# Reshaping a nanobody against the methyltransferase RsmD

The target is the bacterial 16S rRNA (guanine(966)-N(2))-methyltransferase RsmD, and the binder is a nanobody.

Target sequence: MRITSGQYRGRVLEGPKSDKVRPTSDKVRQAIFNILNHGAKPLDGASVLDLFCGTGGLGIEALSNGASAVHFVDMDTSLIRKNIDKLGIGDEAQVTRKDVLKFHTPKTYDFIFMDPPYHMELAHKTLEHLQSLGVMKPDSLLIVETEKEAKLPPSFKIIQEKIYGDIKVSFLEQDQ

Starting nanobody: EVQLVESGGGLVQAGGSLRLSCVASGILLERGPTAWYRQPPGNERDWVATIYKTILKYADSVKGRFTVSRDNAKNTLYLQMNSLEPEDTATYYCWDSSEQIWGQGTLVTVSS

Backbone model:
């Protein structure tokens, strides 16, 4: 898999050794960032949280498009650490090895990505967890990848949703 | 002026109890998540408990022993700490998400 846009376009990321982990495809990631780059909320200078980061593809793509810092969170951080070293982005990256449902921070972020493993229940639980964390500003944008049949908690404002095959990407803001 | 002021810390024997208070001024704690953190001597600041609306969350190390609550009329966050252990020794900080503000902390020392 490779970075599709920005400063690191064409750079190749280390992928999972096992077929048990399926990263967001290059095409879906490209489509997400086409939307973000044409949106009202700028990526340039933004702070980013990448939950269930895996290879770090989403967070690294954000850095490539001008984000100033990314915080990566996953139970397994071996791939993201390799990719940070490979790209030389250690000064822009913070990595936390933790269960996302037990992760807490006093920081806020402009953009939050989450690509949980194939469990509709885990995506729902994570969204409920985020409401108690205080990581979102009023205009923070949350980008959630789920199965296309997933129903999201009504407590988030849905800005838009896009279907890519069997995958739904939802763009959410904090409800008032 | 936005301010958080903790109180209720002190020296207590293992197995004892303390109740911490955090009084907010210049902001309403009910507007967002509020939390307790603690910094053990020589260590980083760790999350302890969060309250937001009816949602209560606790670090694994304090579940069943600590209870977070909030009195919206008094604009005060509380932490009831029971069955204290020496490992609970730390400076305890109140945190508010909406203003991203900390109190100055209150020291809790648990002796064996």

Residues are numbered sequentially along each chain as shown, not by an antibody scheme. The structures are computed models, and each effect on binding is likewise a computational call, taken from how a structure prediction model scored the interface; nothing here was measured.

## Round 1: P33R, T50S, I55M, S97N

The P33R, T50S, I55M, S97N variant was predicted to show weaker binding than the reference, here the starting design, so none of the four was carried forward. In the reference, Pro33 in CDR1 packed against the target's Ser132, Leu133 and Gly134. Thr50 and Ile55 in CDR2 and Ser97 in CDR3 made only slight contacts, mostly around Ser132 and Gly134. The variant's placement on the target was not predicted reliably, so its new contacts are unknown. A long, charged Arg33 may have suited this spot less well than a compact, neutral proline, but the four changes cannot be separated.

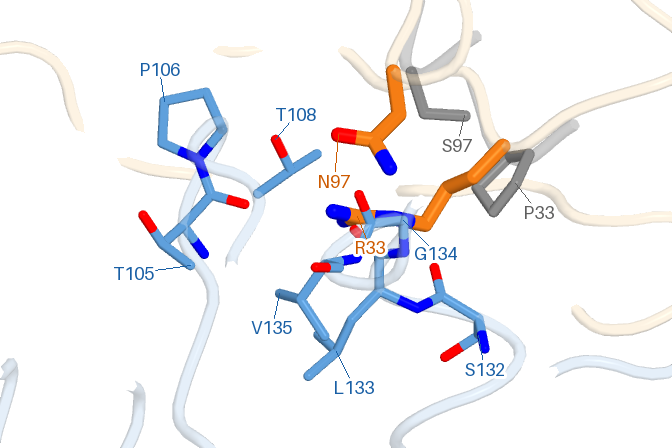
P33R and S97N laid onto the earlier design's pose, near target residues Ser132, Leu133 and Gly134 (old side chains gray, new ones orange, target residues blue). Dashes in these pictures mark polar contacts in a single prediction; the description keeps to bonds found in a majority of the models.

## Round 2: K57R

The likely effect of K57R, as modelled, was that binding got weaker, and Lys57 stayed. This CDR2 lysine hydrogen-bonded to the target's His129 and Ser132 and packed on Ser132. With arginine there, the model no longer settled on a trustworthy arrangement. Both side chains are positively charged, so charge alone does not account for the result; the bulkier head of arginine may have fitted poorly.

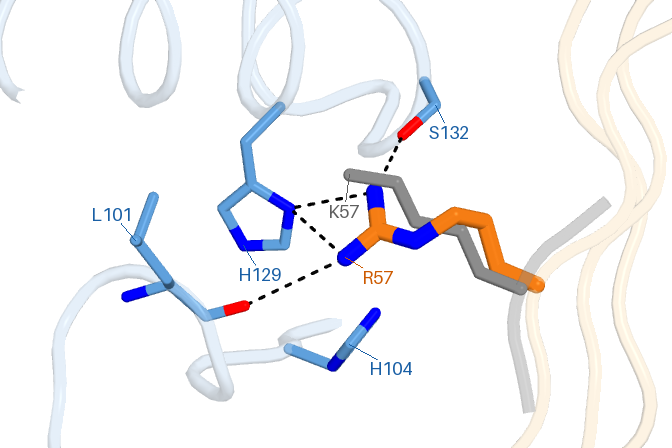
K57R, with target residues His104, His129 and Ser132.

## Round 3: Y52P, I55R

Carrying Y52P and I55R, the binder was predicted to be impaired in binding relative to the reference, which remained the starting design. Tyr52 in CDR2 lay against the target's Gln131 and Ser132, while nearby Ile55 only grazed Ser132. The pair left the binding mode uncertain. Proline is smaller than tyrosine and has no aromatic ring, which probably cost contact with Gln131 and Ser132, though the part played by Arg55 is unresolved.

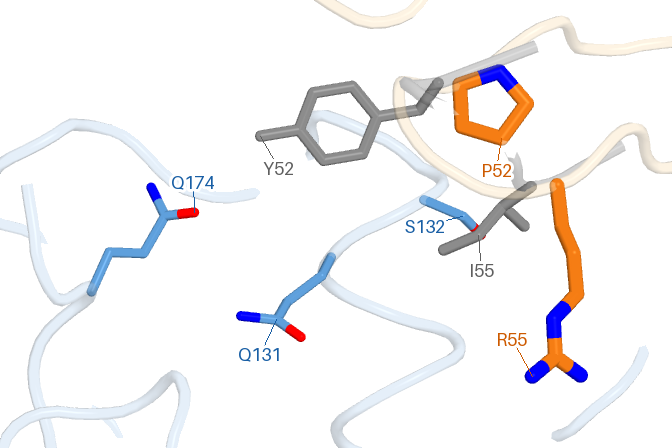
Y52P and I55R, with target residues Gln131, Ser132 and Gln174.

## Round 4: Y52L

The Y52L variant was expected to show weaker binding than the reference, so tyrosine was kept. This time position 52 changed alone. Leucine is hydrophobic and fairly large, but it lacks both the ring and the hydroxyl that tyrosine presented to the target's Gln131 and Ser132. The model gave no dependable position for the variant. The inference is that greasy bulk by itself is a poor substitute beside these two polar residues.

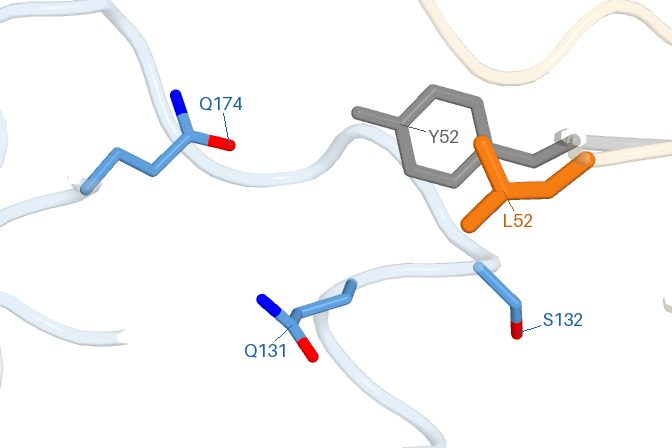
Y52L, with target residues Gln131, Ser132 and Gln174.

## Round 5: P33T, T50Q, I55H, S97D

With P33T, T50Q, I55H and S97D together, the predicted effect was that binding got weaker, and the reference was unchanged. These are the positions of the first round with different side chains: Pro33 against the target's Ser132, Leu133 and Gly134, and three residues at the margins of the contact. Again the modelled placement was unreliable. Asp97 put a negative charge beside Gly134, which has no side chain to pair with it, and that may have been a cost. The share of each substitution is unknown.

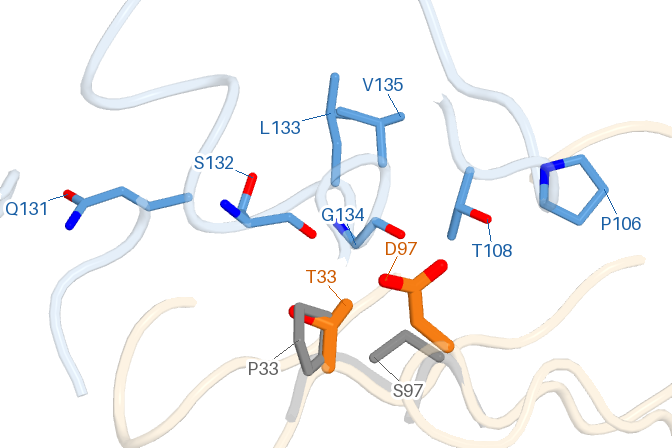
P33T and S97D laid onto the earlier design's pose, near target residues Ser132, Leu133 and Gly134.

## Round 6: W95F

Carrying W95F, the binder was predicted to be improved in binding relative to the reference, and it became the new reference. Trp95 in CDR3 had packed on the target's Pro106, and Phe95 did the same. The difference appeared next door, where the side chain of Gln100 gained a hydrogen bond to the backbone of Pro106. Phenylalanine keeps an aromatic face for the proline while taking up less room, which may have let Gln100 settle closer. As the only substitution, W95F can be credited with the predicted gain.

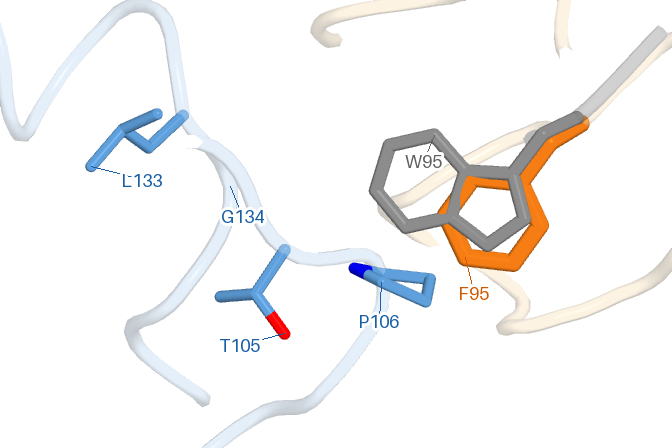
W95F, with target residues Thr105, Pro106, Leu133 and Gly134.

## Round 7: Y52N

The Y52N variant was predicted to show much weaker binding than the reference, so Tyr52 stayed. In the reference it still packed on the target's Gln131 and Ser132. Asparagine is polar, like the residues it would face, but it is small and has no ring, and the model could not place the variant with confidence. Polarity without tyrosine's broad surface was probably not enough here.

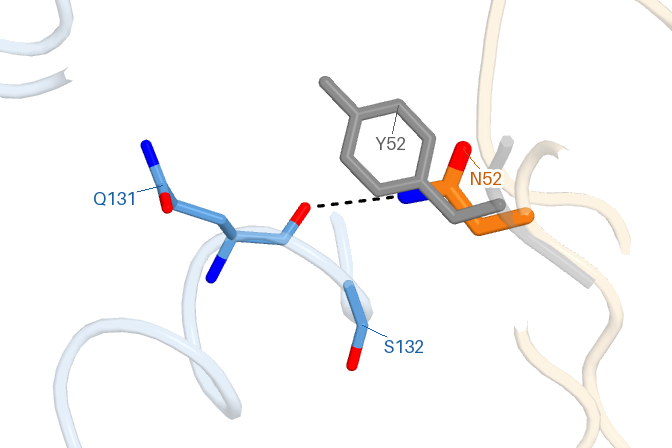
Y52N, with target residues Gln131 and Ser132.

## Round 8: P33L, F95L, S97N, Q100I

The predicted effect of P33L, F95L, S97N and Q100I together was that binding got much weaker, and all four were dropped. Before the change, Pro33 packed on the target's Ser132, Phe95 on Pro106 and Gln100 on Thr108, with the Gln100 side chain also hydrogen-bonded to the backbone of Pro106. Ser97 lightly touched Leu133 and Gly134. No reliable pose emerged afterwards. Isoleucine's side chain cannot hydrogen-bond, so the link from position 100 was probably lost, but the blame cannot be divided among the four.

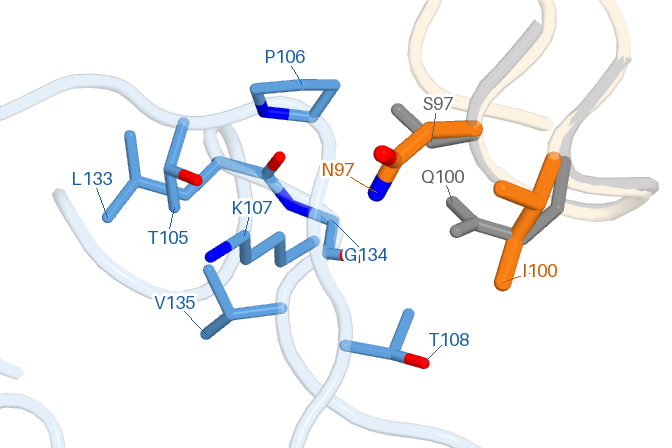
Q100I and S97N laid onto the earlier design's pose, near target residues Pro106, Thr108 and Gly134.

## Round 9: K57N, S97R

Carrying K57N and S97R, the binder was predicted to be badly impaired in binding relative to the reference, which held its place. Lys57 had hydrogen-bonded to the target's His129 and packed on it; Ser97 had made only faint contact with Leu133 and Gly134. The variant's own contacts could not be read with any confidence. Asparagine is shorter than lysine and may not have reached His129, though Arg97, large and charged, could equally have been the problem.

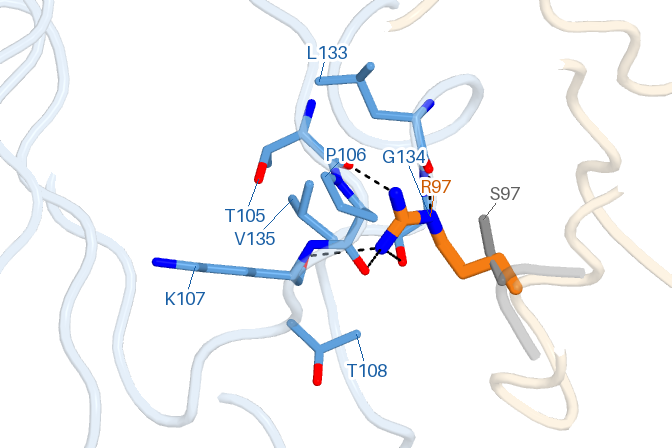
S97R, with target residues Pro106, Lys107, Leu133 and Gly134.

## Round 10: P33N, Y52F, F95G, S97Q

The P33N, Y52F, F95G, S97Q variant was predicted to show weaker binding than the reference, and nothing was carried forward. Here the contacts could be read, and many were new. The Asn33 side chain hydrogen-bonded to the backbone of the target's Ser132 and packed on Gly134. Phe52 kept Tyr52's packing on Gln131 and Ser132. The Gln97 side chain hydrogen-bonded to the backbone of Thr105, Lys107, Leu133 and Gly134, and packed on Pro106 and Gly134. The binder's Tyr37 and Gln100 also picked up contacts, with Thr105 and Lys107 respectively. Gly95, however, had no steady contact with the target, where Phe95 had packed on Pro106. Losing that aromatic side chain may have outweighed the gains, although the combination does not prove it.

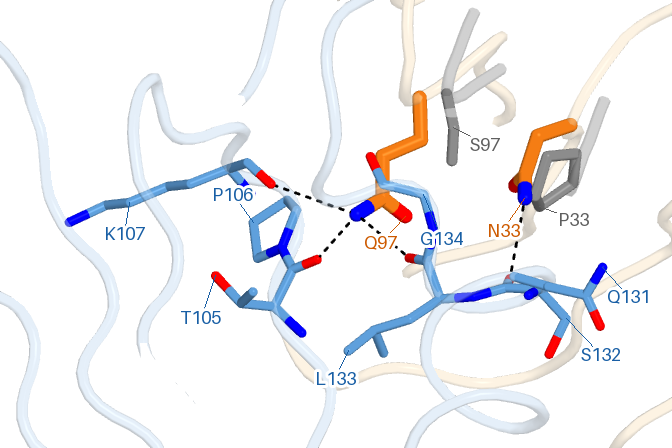
S97Q and P33N, with target residues Thr105, Lys107, Ser132, Leu133 and Gly134.

## Round 11: P33D, Y52R, S97T, Q100Y

The predicted effect of P33D, Y52R, S97T and Q100Y together was that binding got much weaker, leaving the reference as it was. Pro33 and Tyr52 had both packed on the target's Ser132, Tyr52 also on Gln131, and Gln100 had held the backbone of Pro106. Ser97 had only skimmed Leu133 and Gly134. The model offered no convincing pose for the replacement set. Asp33 and Arg52 placed charges where neutral side chains had met neutral residues, a plausible penalty, but one that cannot be assigned to either alone.

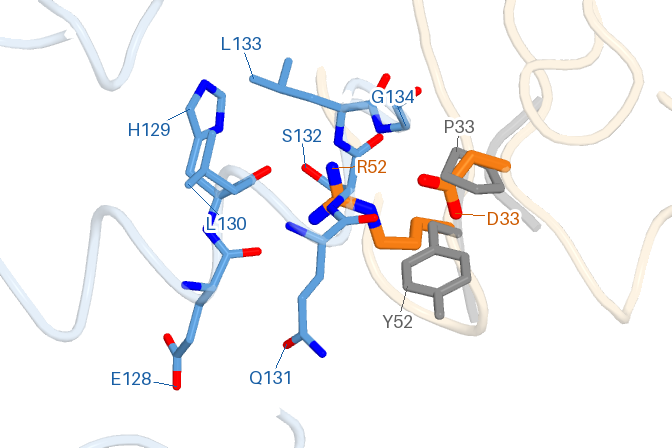
Y52R and P33D laid onto the earlier design's pose, near target residues Gln131, Ser132, Leu133 and Gly134.

## Round 12: Y52W, I55K

Carrying Y52W and I55K, the binder was predicted to be severely impaired in binding relative to the reference, so Tyr52 and Ile55 remained. Tryptophan is aromatic, as tyrosine is, but larger and without the hydroxyl. It may not have fitted against the target's Gln131 and Ser132 as Tyr52 did. Lys55 added a charge where Ile55 had just brushed Ser132, so the fault could lie with either. The modelled placement was too uncertain to decide.

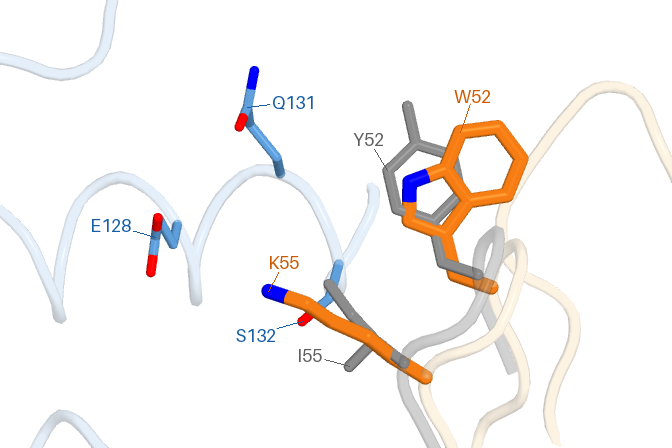
Y52W and I55K, with target residues Glu128, Gln131 and Ser132.

## Round 13: Y52R

The Y52R variant was expected to show much weaker binding than the reference, and the substitution was discarded. Tested alone, arginine took the place of the ring that packed on the target's Gln131 and Ser132, and the predicted pose lost its reliability. Arginine is long and polar, but its charge has no opposite partner in either of those residues, which probably made it a poor exchange.

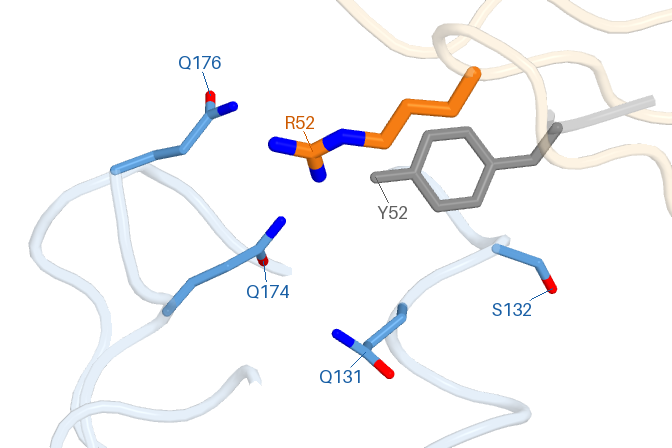
Y52R, with target residues Gln131, Ser132, Gln174 and Gln176.

## Round 14: K57L

The predicted effect of K57L was that binding got weaker, and Lys57 was retained. Lysine had hydrogen-bonded to the target's His129 and packed on it. Leu57 turned up against His104 instead. A leucine side chain cannot hydrogen-bond, so the new packing probably did not make up for the polar contact given up.

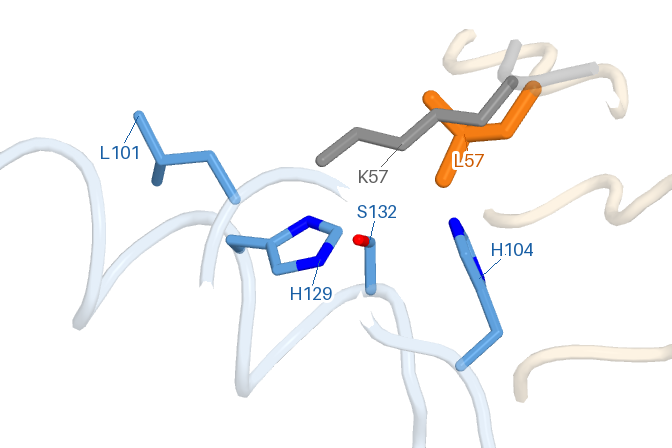
K57L, with target residues His104, His129 and Ser132.

## Round 15: P33T, F95H

Carrying P33T and F95H, the binder was predicted to be improved in binding relative to the reference, and both were carried forward. The Thr33 side chain hydrogen-bonded to the backbone of the target's Ser132 and packed on Leu133 and Gly134, where Pro33 had only packed on Ser132. His95 kept the packing on Pro106. Threonine's hydroxyl supplies a polar group that proline's side chain lacks, a likely source of the gain, but the two changes were not tested apart.

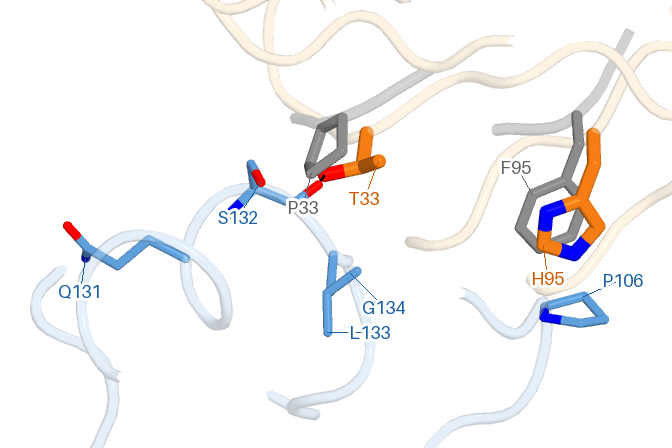
P33T and F95H, with target residues Pro106, Ser132, Leu133 and Gly134.

## Round 16: K57D, H95F, S97H, E99Y

The K57D, H95F, S97H, E99Y variant was predicted to show stronger binding than the reference, and it took over that role. Lys57 had hydrogen-bonded to the target's His129 and Ser132; Asp57 instead hydrogen-bonded to His104 and packed on it. Phe95 returned and still packed on Pro106. His97 packed on Pro106 and Gly134, and its side chain hydrogen-bonded to the backbone of Gly134, where Ser97 had only packed. Position 99 had no steady contact with the target before or after, so the contacts do not explain what Tyr99 did. Histidine's ring, both aromatic and polar, may have helped at position 97, but no single change can take the credit.

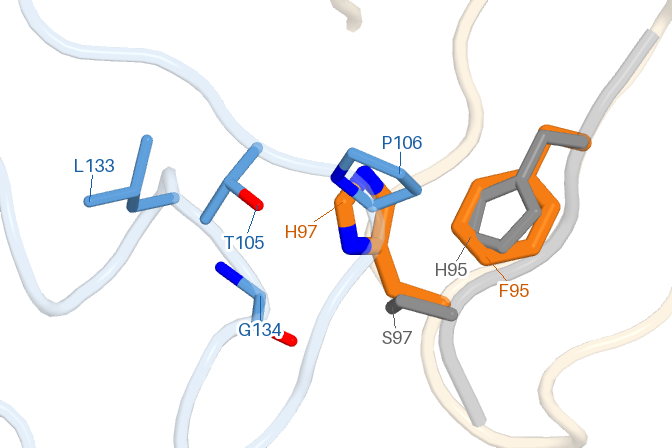
S97H and H95F, with target residues Thr105, Pro106, Leu133 and Gly134.

## The final design

The best design overall was the one from round 16. It differs from the start by P33T, K57D, W95F, S97H and E99Y, and its predicted binding is far stronger.

Final nanobody: EVQLVESGGGLVQAGGSLRLSCVASGILLERGTTAWYRQPPGNERDWVATIYKTILDYADSVKGRFTVSRDNAKNTLYLQMNSLEPEDTATYYCFDHSYQIWGQGTLVTVSS

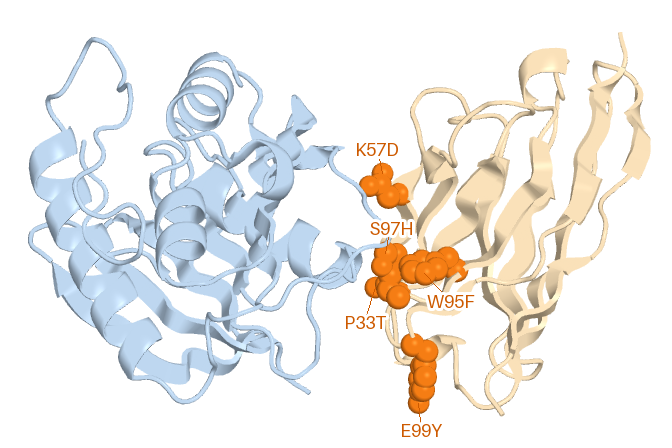
The whole final complex, target pale blue and binder pale orange, with the side chains that differ from the start as orange spheres.

## What this target wants from a binder

The predictions favor an aromatic cluster on the target's Pro106. Tyr37 and Trp102 from the framework supply part of it, and position 95 completes it. Phenylalanine was favored over tryptophan there in a direct test, and histidine was tolerated in an improved pair. Leucine and glycine appeared only in combinations that scored worse.

At position 52, the predictions favor keeping tyrosine against Gln131 and Ser132. Proline, leucine, asparagine, phenylalanine, tryptophan and arginine all came with poorer predictions; leucine, asparagine and arginine did so alone.

Position 33 seems to suit a small side chain that can hydrogen-bond to the backbone of Ser132. Threonine did this in an improved design, yet it also appeared in a combination predicted to be worse, and asparagine made the same bond in another, so the benefit depends on context. At position 97, histidine was the only replacement found in an improved design; asparagine, aspartate, arginine, glutamine and threonine were not, though none was tested alone.

Position 57 is less settled. Arginine and leucine were each predicted to be worse than lysine, and asparagine fell in a poor pair, while aspartate joined an improved set by turning to His104. Gln100, which reaches the backbone of Pro106, is best left alone, as is Ile55 beside Ser132, although their replacements were tried only in combinations. Trp47 on His104 and the salt bridge from Asp60 to Lys102 were never varied, and they persisted in the final model.

What to avoid, on these predictions, is losing the aromatic side chain at position 95, replacing Tyr52, or assuming that more contacts mean a better predicted binder: round 10 gained many and was still predicted to fall short of its reference.